Fitting a nanobody to an arginine-rich helical surface

The chemical problem at this site is a mixed surface: arginines and a few acidic residues surround a patch of leucine, proline and tyrosine. A binder has to cover the nonpolar part while accommodating the charges around it. The target is a three-helix bundle dimerization domain-containing protein from Micrococcales, possibly just one domain of it.

Target sequence: MSKLDERQALEEVCQRLGTRFPHLPAAQVRATVEQVHARFDGPVRDYVPLLVEREARAQLTAMGRRGEEAQEEVVAG

Starting nanobody: QVQLVESGGGLVQTGDSLRLSCAASGRTSDIDLMGWFRQAPGKERELVAAILLDDGVPYYADFAKGRFTISRDNAKNMLYLRMSSLKPEDTAVYYCAADSKGNLASNLEDLDYWGQGTQVTVSS

Co-folded model of the target and the binder:
């Protein structure tokens, strides 16, 4: 996988995650993907975008839960 | 505590199609990633295709794009790889693999669970 191909794959990850989390700013989704990708500094492998998407999705899911929990507490109180 | 059993390999001719199956059993509820890998003699194991189970997003190695399709049947705990337009260079042992949410492997060689493999041989 070339660097251009990896960059295109990561852009597709950002687009899919933006669609999955439409209530989060696009910039926040992109920043999460970039932060996760920055942690992959080992050998270049064509599966890196897959693992980036997996971890970024888990982080964005957790952000939604924390936001929902805070909103639920305010509503209940 | 997950067991993976591959089937469907065999000897085929160039241009043929073949479907590999992987039966997953055990404590599968924590699995969020499954995939197919292959290893030819004298070569490193390499990704063929993988799928994120929560939303069905597939990934394919470049050599697989347009020829191979990964899919899953959640009700049967089955993972499939449909291979078409097979070539002699596709000859390899094909492995099913899976990873748990807690492991979050940073390298596909570190996935939690691996099958024993099924041989695919493509004659010219």
């Amino acid at each position: 996988m070339s660097k251009l191909d990896e960059r295109q794959a990561l852009e597709e990850v950002c687009q899919r995650l933006g669609t999955r989390f439409p209530h989060l700013p696009a910039a926040q989704v992109r920043a999460t993907v970039e932060q996760v990708h920055a942690r992959f500094d080992g050998p270049v492998r064509d599966y890196v975008p897959l693992l980036v998407e997996r971890e970024a999705r888990a982080q964005l899911t957790a952000m939604g839960r924390r936001g929902e929990e805070a909103q639920e507490e305010v509503v209940a109180g | 505590q997950v067991q993976l059993v591959e089937s469907g390999g065999g000897l085929v001719q160039t241009g043929d199609s073949l479907r590999l199956s992987c039966a997953a059993s055990g404590r599968t509820s924590d699995i969020d990633l499954m995939g197919w890998f292959r290893q030819a003699p004298g070569k490193e194991r390499e990704l063929v295709a993988a799928i994120l189970l929560d939303d069905g997003v597939p990934y394919y190695a470049d050599f697989a794009k347009g020829r191979f399709t990964i899919s899953r049947d959640n009700a049967k705990n089955m993972l499939y790889l449909r291979m078409s337009s097979l070539k002699p260079e596709d000859t390899a042992v094909y492995y099913c693999a899976a990873d748990s949410k807690g492991n979050l492997a940073s390298n596909l060689e570190d996935l939690d669970y691996w099958g024993q493999g099924t041989q695919v041989t493509v004659s010219s």

All structures and binding effects here are computed, and none has been measured. Numbering runs sequentially along each chain and follows no antibody scheme. Each trial edits the best design so far, the parent, and is compared with it.

At the start, the binder's Leu33, Ala50, Leu52 and Tyr59 gather around target Leu50, while its Leu47 and Leu108 lie against target Tyr47. Acidic binder residues meet target Arg45, Arg54 and Arg57.

The first trial combines D32W and V57W, and the variant's estimated affinity is far below the parent's. Binder Asp32, in CDR1, forms a salt bridge with target Arg54, and Val57, in CDR2, rests against target Arg16. With both tryptophans, no reliable complex emerges. Lost charge or added bulk could be responsible.

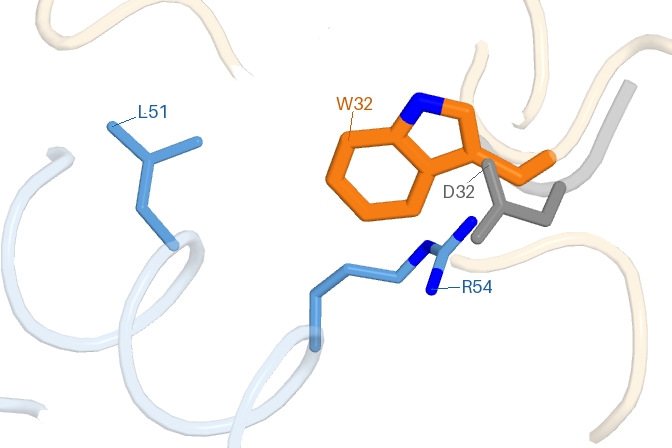
D32W near target Leu51 and Arg54, with the old side chain in gray, the new one in orange and target residues in blue. Throughout, dashed lines are the polar contacts of just the one model drawn; a bond that most other predictions lack is treated as absent in the text.

With L52R and N107P, predicted binding deteriorates sharply. Binder Leu52, in CDR2, sits against target Leu50, Glu53 and Arg54, whereas Asn107, in CDR3, only grazes target Tyr47 and Leu51. The variant cannot be placed with confidence. Arginine would bring positive charge beside target Arg54, and proline could distort the loop, but the pair does not separate these effects.

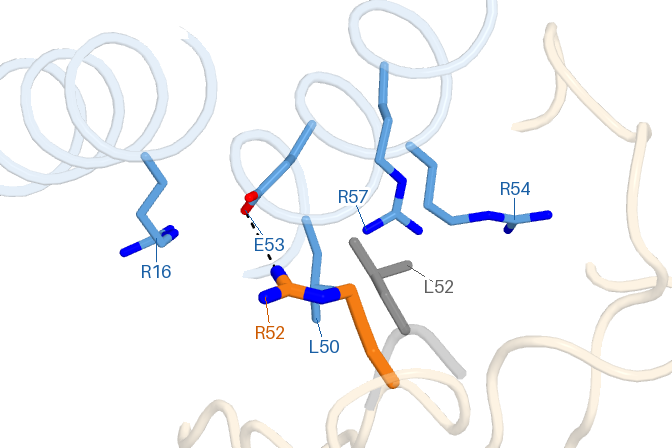
L52R among target Arg16, Leu50, Glu53, Arg54 and Arg57.

Next comes D32G alone, which badly hurts computed binding. Glycine removes the carboxylate that pairs with target Arg54, and again there is no trustworthy structure. Since nothing bulky is added, this suggests that the aspartate itself contributes, although glycine may also loosen CDR1.

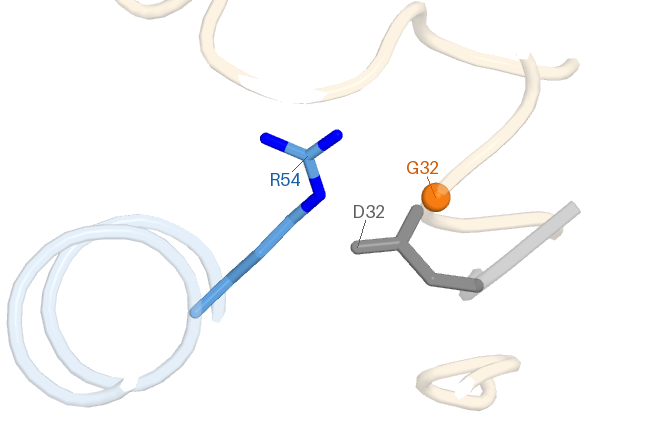
D32G beside target Arg54.

The pair D54T and D99N impairs predicted binding. In CDR2, binder Thr54 stays against target Arg57, with a hydrogen bond replacing the salt bridge. In CDR3, Asn99 hardly reaches target Arg54, where the aspartate had both packing and an ion pair. Weaker charge complementarity is a plausible cause, though the loss cannot be assigned to either edit.

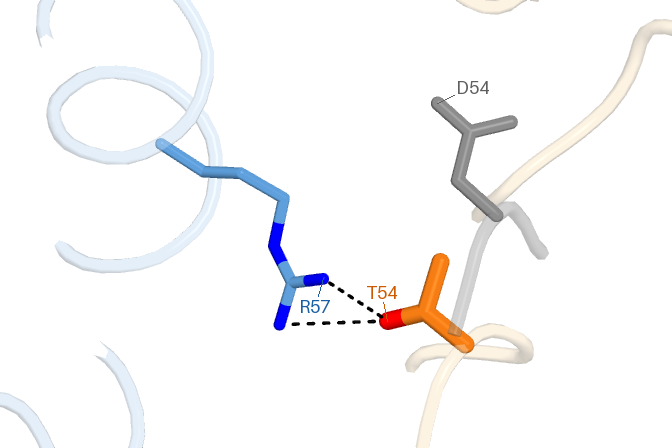
D54T beside target Arg57.

According to the prediction, the Y59H variant binds better than the parent. Binder Tyr59, in CDR2, hydrogen-bonds to target Arg16 and Glu53 and lies over Pro49 and Leu50. The smaller histidine keeps only the Leu50 contact in this model. Binder Asp54 and Asp55 also lose their salt bridges to target Arg57, with Asp54 turning to target Arg20. These contacts do not readily explain the gain. Y59H is carried forward.

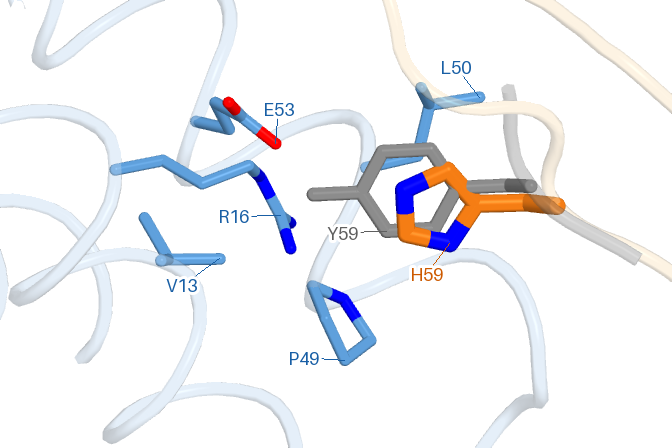
Y59H among target Val13, Arg16, Pro49, Leu50 and Glu53.

For D32N, the predicted outcome is a large loss of affinity. Asparagine is nearly the shape of aspartate and still touches and hydrogen-bonds to target Arg54, but it carries no charge. Binder Ser100 loses its backbone hydrogen bond to that arginine, and other CDR3 contacts with target Tyr47 and Leu51 fall away, despite some gains in CDR2. Together with the glycine result, this points to the negative charge as what matters at binder position 32.

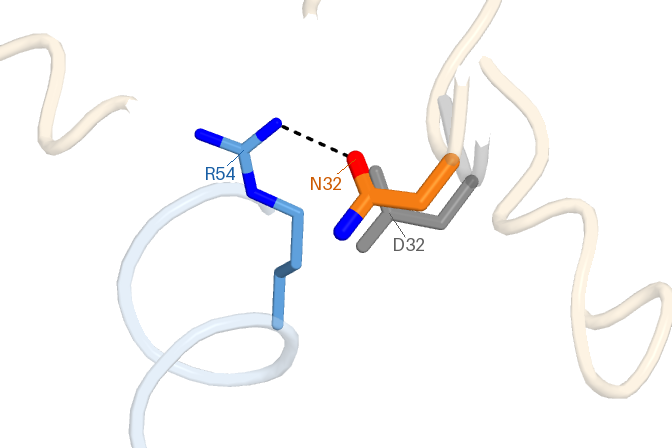
D32N beside target Arg54.

The N107R variant's affinity is estimated to be lower than the parent's. In this parent, binder Asn107 lies against target Tyr47, and the longer arginine only brushes it. Binder Asp55 regains its salt bridge to target Arg57, to no net benefit. Poorer packing may be the cause, as may extra positive charge near a basic surface.

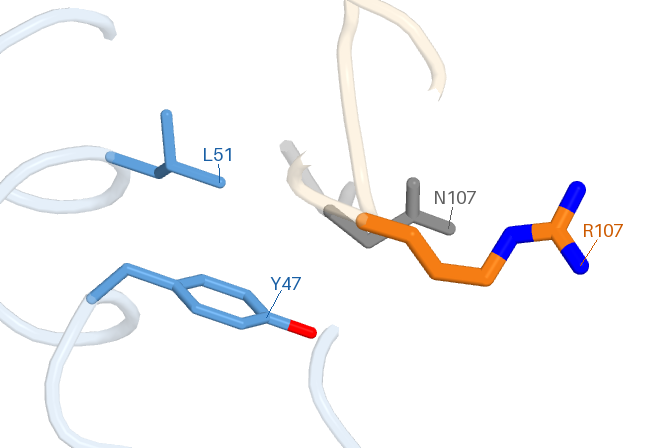
N107R near target Tyr47 and Leu51.

With L52A, modelled binding falls steeply. Alanine lacks the reach that lets binder Leu52 cover target Leu50 and lie alongside Glu53 and Arg54, and no dependable binding arrangement is found. This single edit suggests that the leucine's nonpolar bulk is central, which also fits the earlier arginine variant.

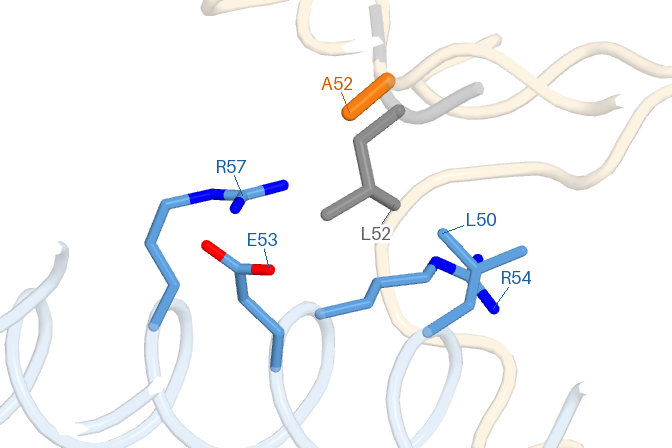
L52A facing target Leu50, Glu53, Arg54 and Arg57.

Combining N103Q and E109W, both in CDR3, hurts predicted binding. Binder position 103 only skims target Arg54 with either amide. Binder Glu109, salt-bridged to target Arg45 at the start, is only marginally in contact in this parent, and tryptophan finds no lasting partner. Losing an acid near the arginine might matter, but such faint contacts explain little.

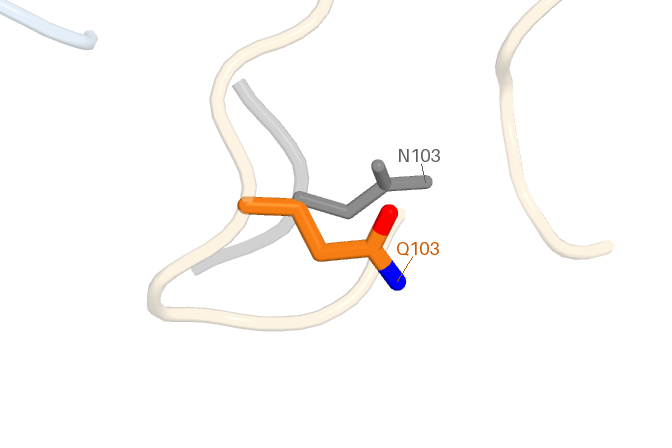
N103Q, with no target residue close enough to be drawn.

Together, V57S and L108S severely impair computed binding. Binder Ser57 gives up the valine's contact with target Arg16 and just grazes target Arg57. In CDR3, Ser108 still meets target Tyr47 but loses Leu51. New salt bridges from binder Asp54 and Asp55 do not compensate. Both edits replace a branched hydrophobic side chain with a small polar one, so reduced burial is a reasonable inference for the pair.

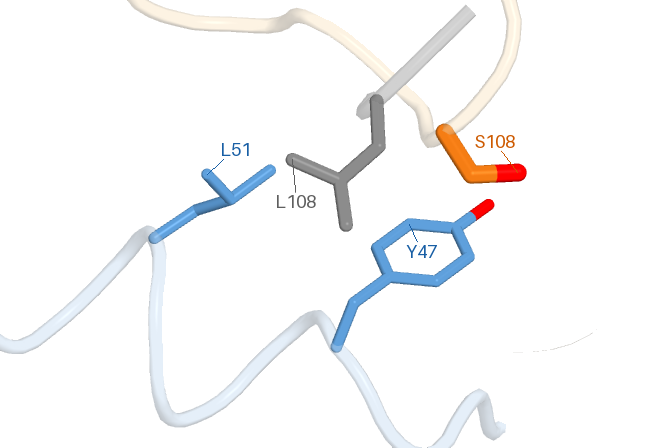
L108S beside target Tyr47 and Leu51.

The variant with P58K and L104G is predicted to bind better than the parent. Binder position 58, in CDR2, has no persistent target contact as either residue. In CDR3, Leu104 lies against target Glu55, while glycine only approaches target Arg54. Elsewhere, binder Leu47, Ala50 and Asp54 settle against target Asp46, Leu50 and Arg57 respectively, while binder Asp54 leaves target Arg20 and binder Leu108 leaves target Leu51. Removing a proline and adding a glycine may let the loops seat differently, but neither edit can be credited alone. Both are carried forward.

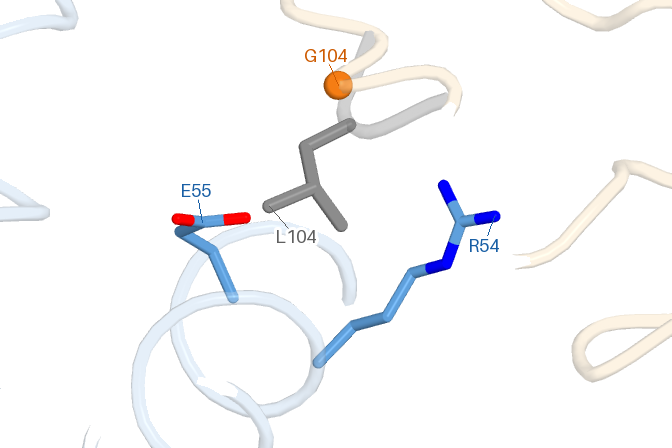
L104G near target Arg54 and Glu55.

For A50Y, the prediction is a large loss of affinity. The methyl group of binder Ala50, in CDR2, sits directly against target Leu50, and with tyrosine no credible complex forms in the model. There is probably no room for a ring in this closely packed spot.

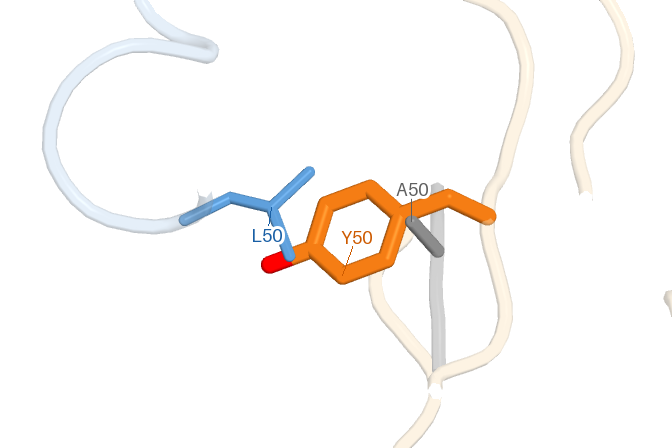
A50Y facing target Leu50.

The S106R variant's estimated affinity is close to the parent's. Binder Ser106, in CDR3, makes only glancing contact with target Phe40, Tyr47 and Leu51. Arginine reaches target Arg39 and Phe40 and hydrogen-bonds to the Arg39 backbone, but also brings two positive charges together. These effects may cancel, or this edge may simply contribute little. The parent stays.

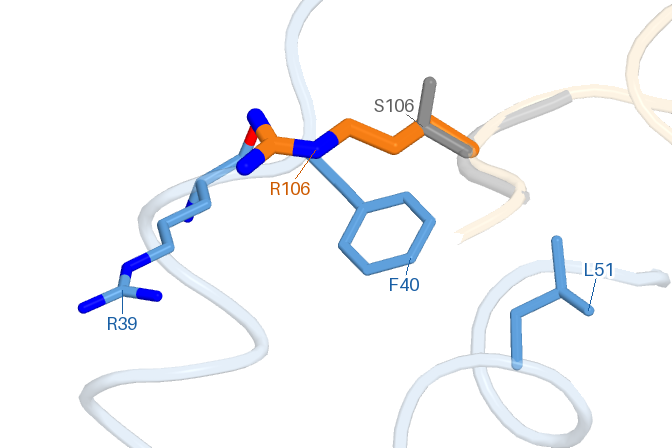
S106R near target Arg39, Phe40 and Leu51.

With D54E and V57T, predicted binding is essentially unchanged. Binder Glu54 keeps the salt bridge to target Arg57, though not the packing. Binder Thr57 still rests on target Arg16 and adds a hydrogen bond to Arg20, which binder Asp55 now engages too. Contacts from binder Ala61 and Asp62 to target Asp46 are lost. Keeping the charge at one position and the branched shape at the other appears sufficient, but the edits are not retained.

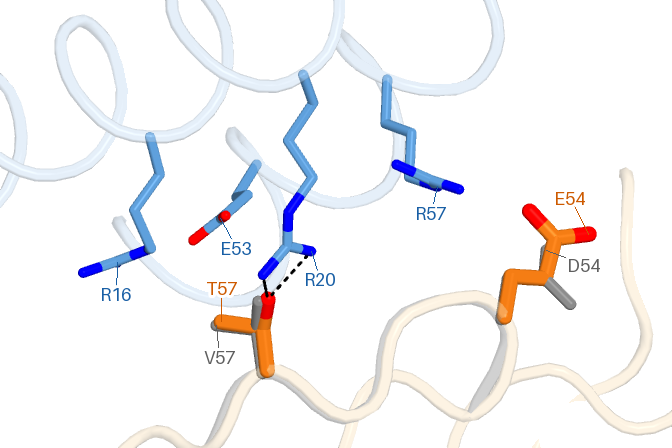
V57T and D54E near target Arg16, Arg20, Glu53 and Arg57.

Pairing D32T with D55A greatly hurts computed binding. Binder Thr32 touches and hydrogen-bonds to target Arg54, much as asparagine did, without an ion pair. In CDR2, Ala55 removes a repulsion with target Glu53 but also a salt bridge to target Arg57. Binder Leu33 and Ala50 come off target Leu50. The result fits a need for charge at binder position 32, leaving the effect of D55A unresolved.

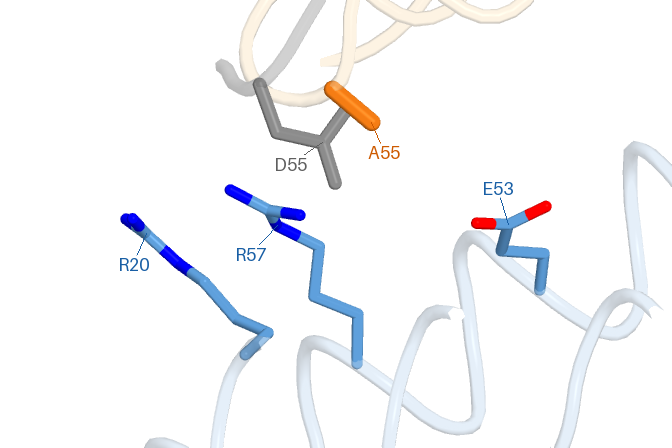
D55A near target Arg20, Glu53 and Arg57.

The CDR3 pair S100R and S106Q leaves predicted binding about where it was. Binder Arg100 preserves the serine's backbone hydrogen bond to target Arg54, which may explain why so different a side chain is tolerated. Binder Gln106 settles against target Phe40, and binder Asn107 gains a hydrogen bond to target Arg45, while binder Ala61 and Asp62 lose touch with target Asp46. Neither edit is kept.

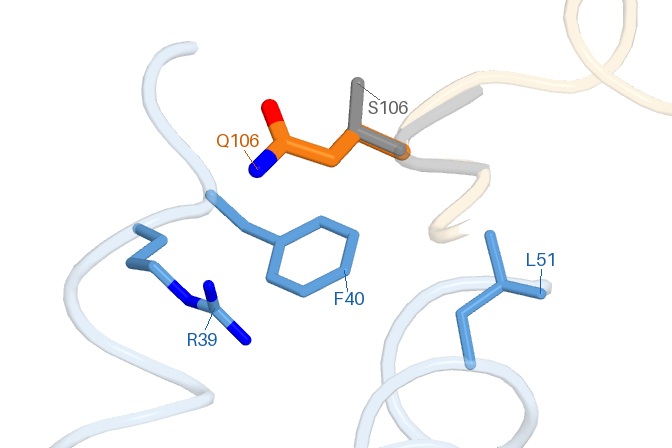
S106Q near target Arg39, Phe40 and Leu51.

The best design overall carries P58K, Y59H and L104G, and is predicted to bind far better than the start. Its interface is modelled with confidence, and here binder His59 lies over target Pro49 and Leu50 and hydrogen-bonds to Glu53.

Final nanobody: QVQLVESGGGLVQTGDSLRLSCAASGRTSDIDLMGWFRQAPGKERELVAAILLDDGVKHYADFAKGRFTISRDNAKNMLYLRMSSLKPEDTAVYYCAADSKGNGASNLEDLDYWGQGTQVTVSS

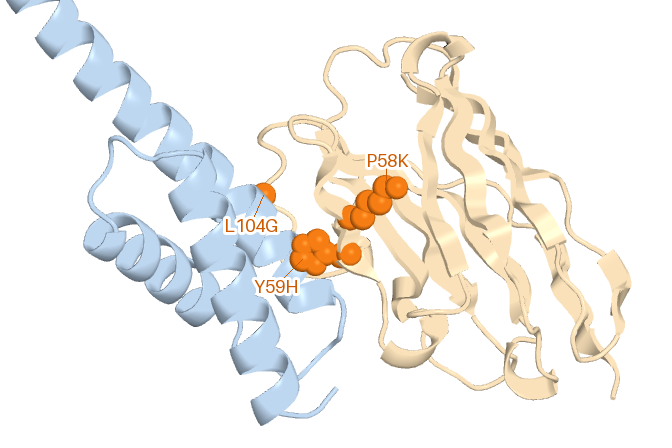
The final complex, with the target in pale blue, the binder in pale orange and the side chains that differ from the start as orange spheres.

The predictions favor a snug nonpolar cover over target Leu50 and negative charge at target Arg54. On the binder, the clearest preferences are aspartate at 32, leucine at 52 and a small side chain at 50, with Leu33 completing the cover. Histidine is favored over tyrosine at 59, and asparagine over arginine at 107. Evidence from paired edits supports acids at 54 and 99, a branched residue at 57, leucine at 108 against target Tyr47, and Lys58 with Gly104. Positions 100 and 106 accept longer side chains without predicted benefit. The changes to avoid are neutralizing Asp32, shrinking Leu52 and crowding Ala50, since extra contacts at the rim offer little sign of making up for a disturbed center.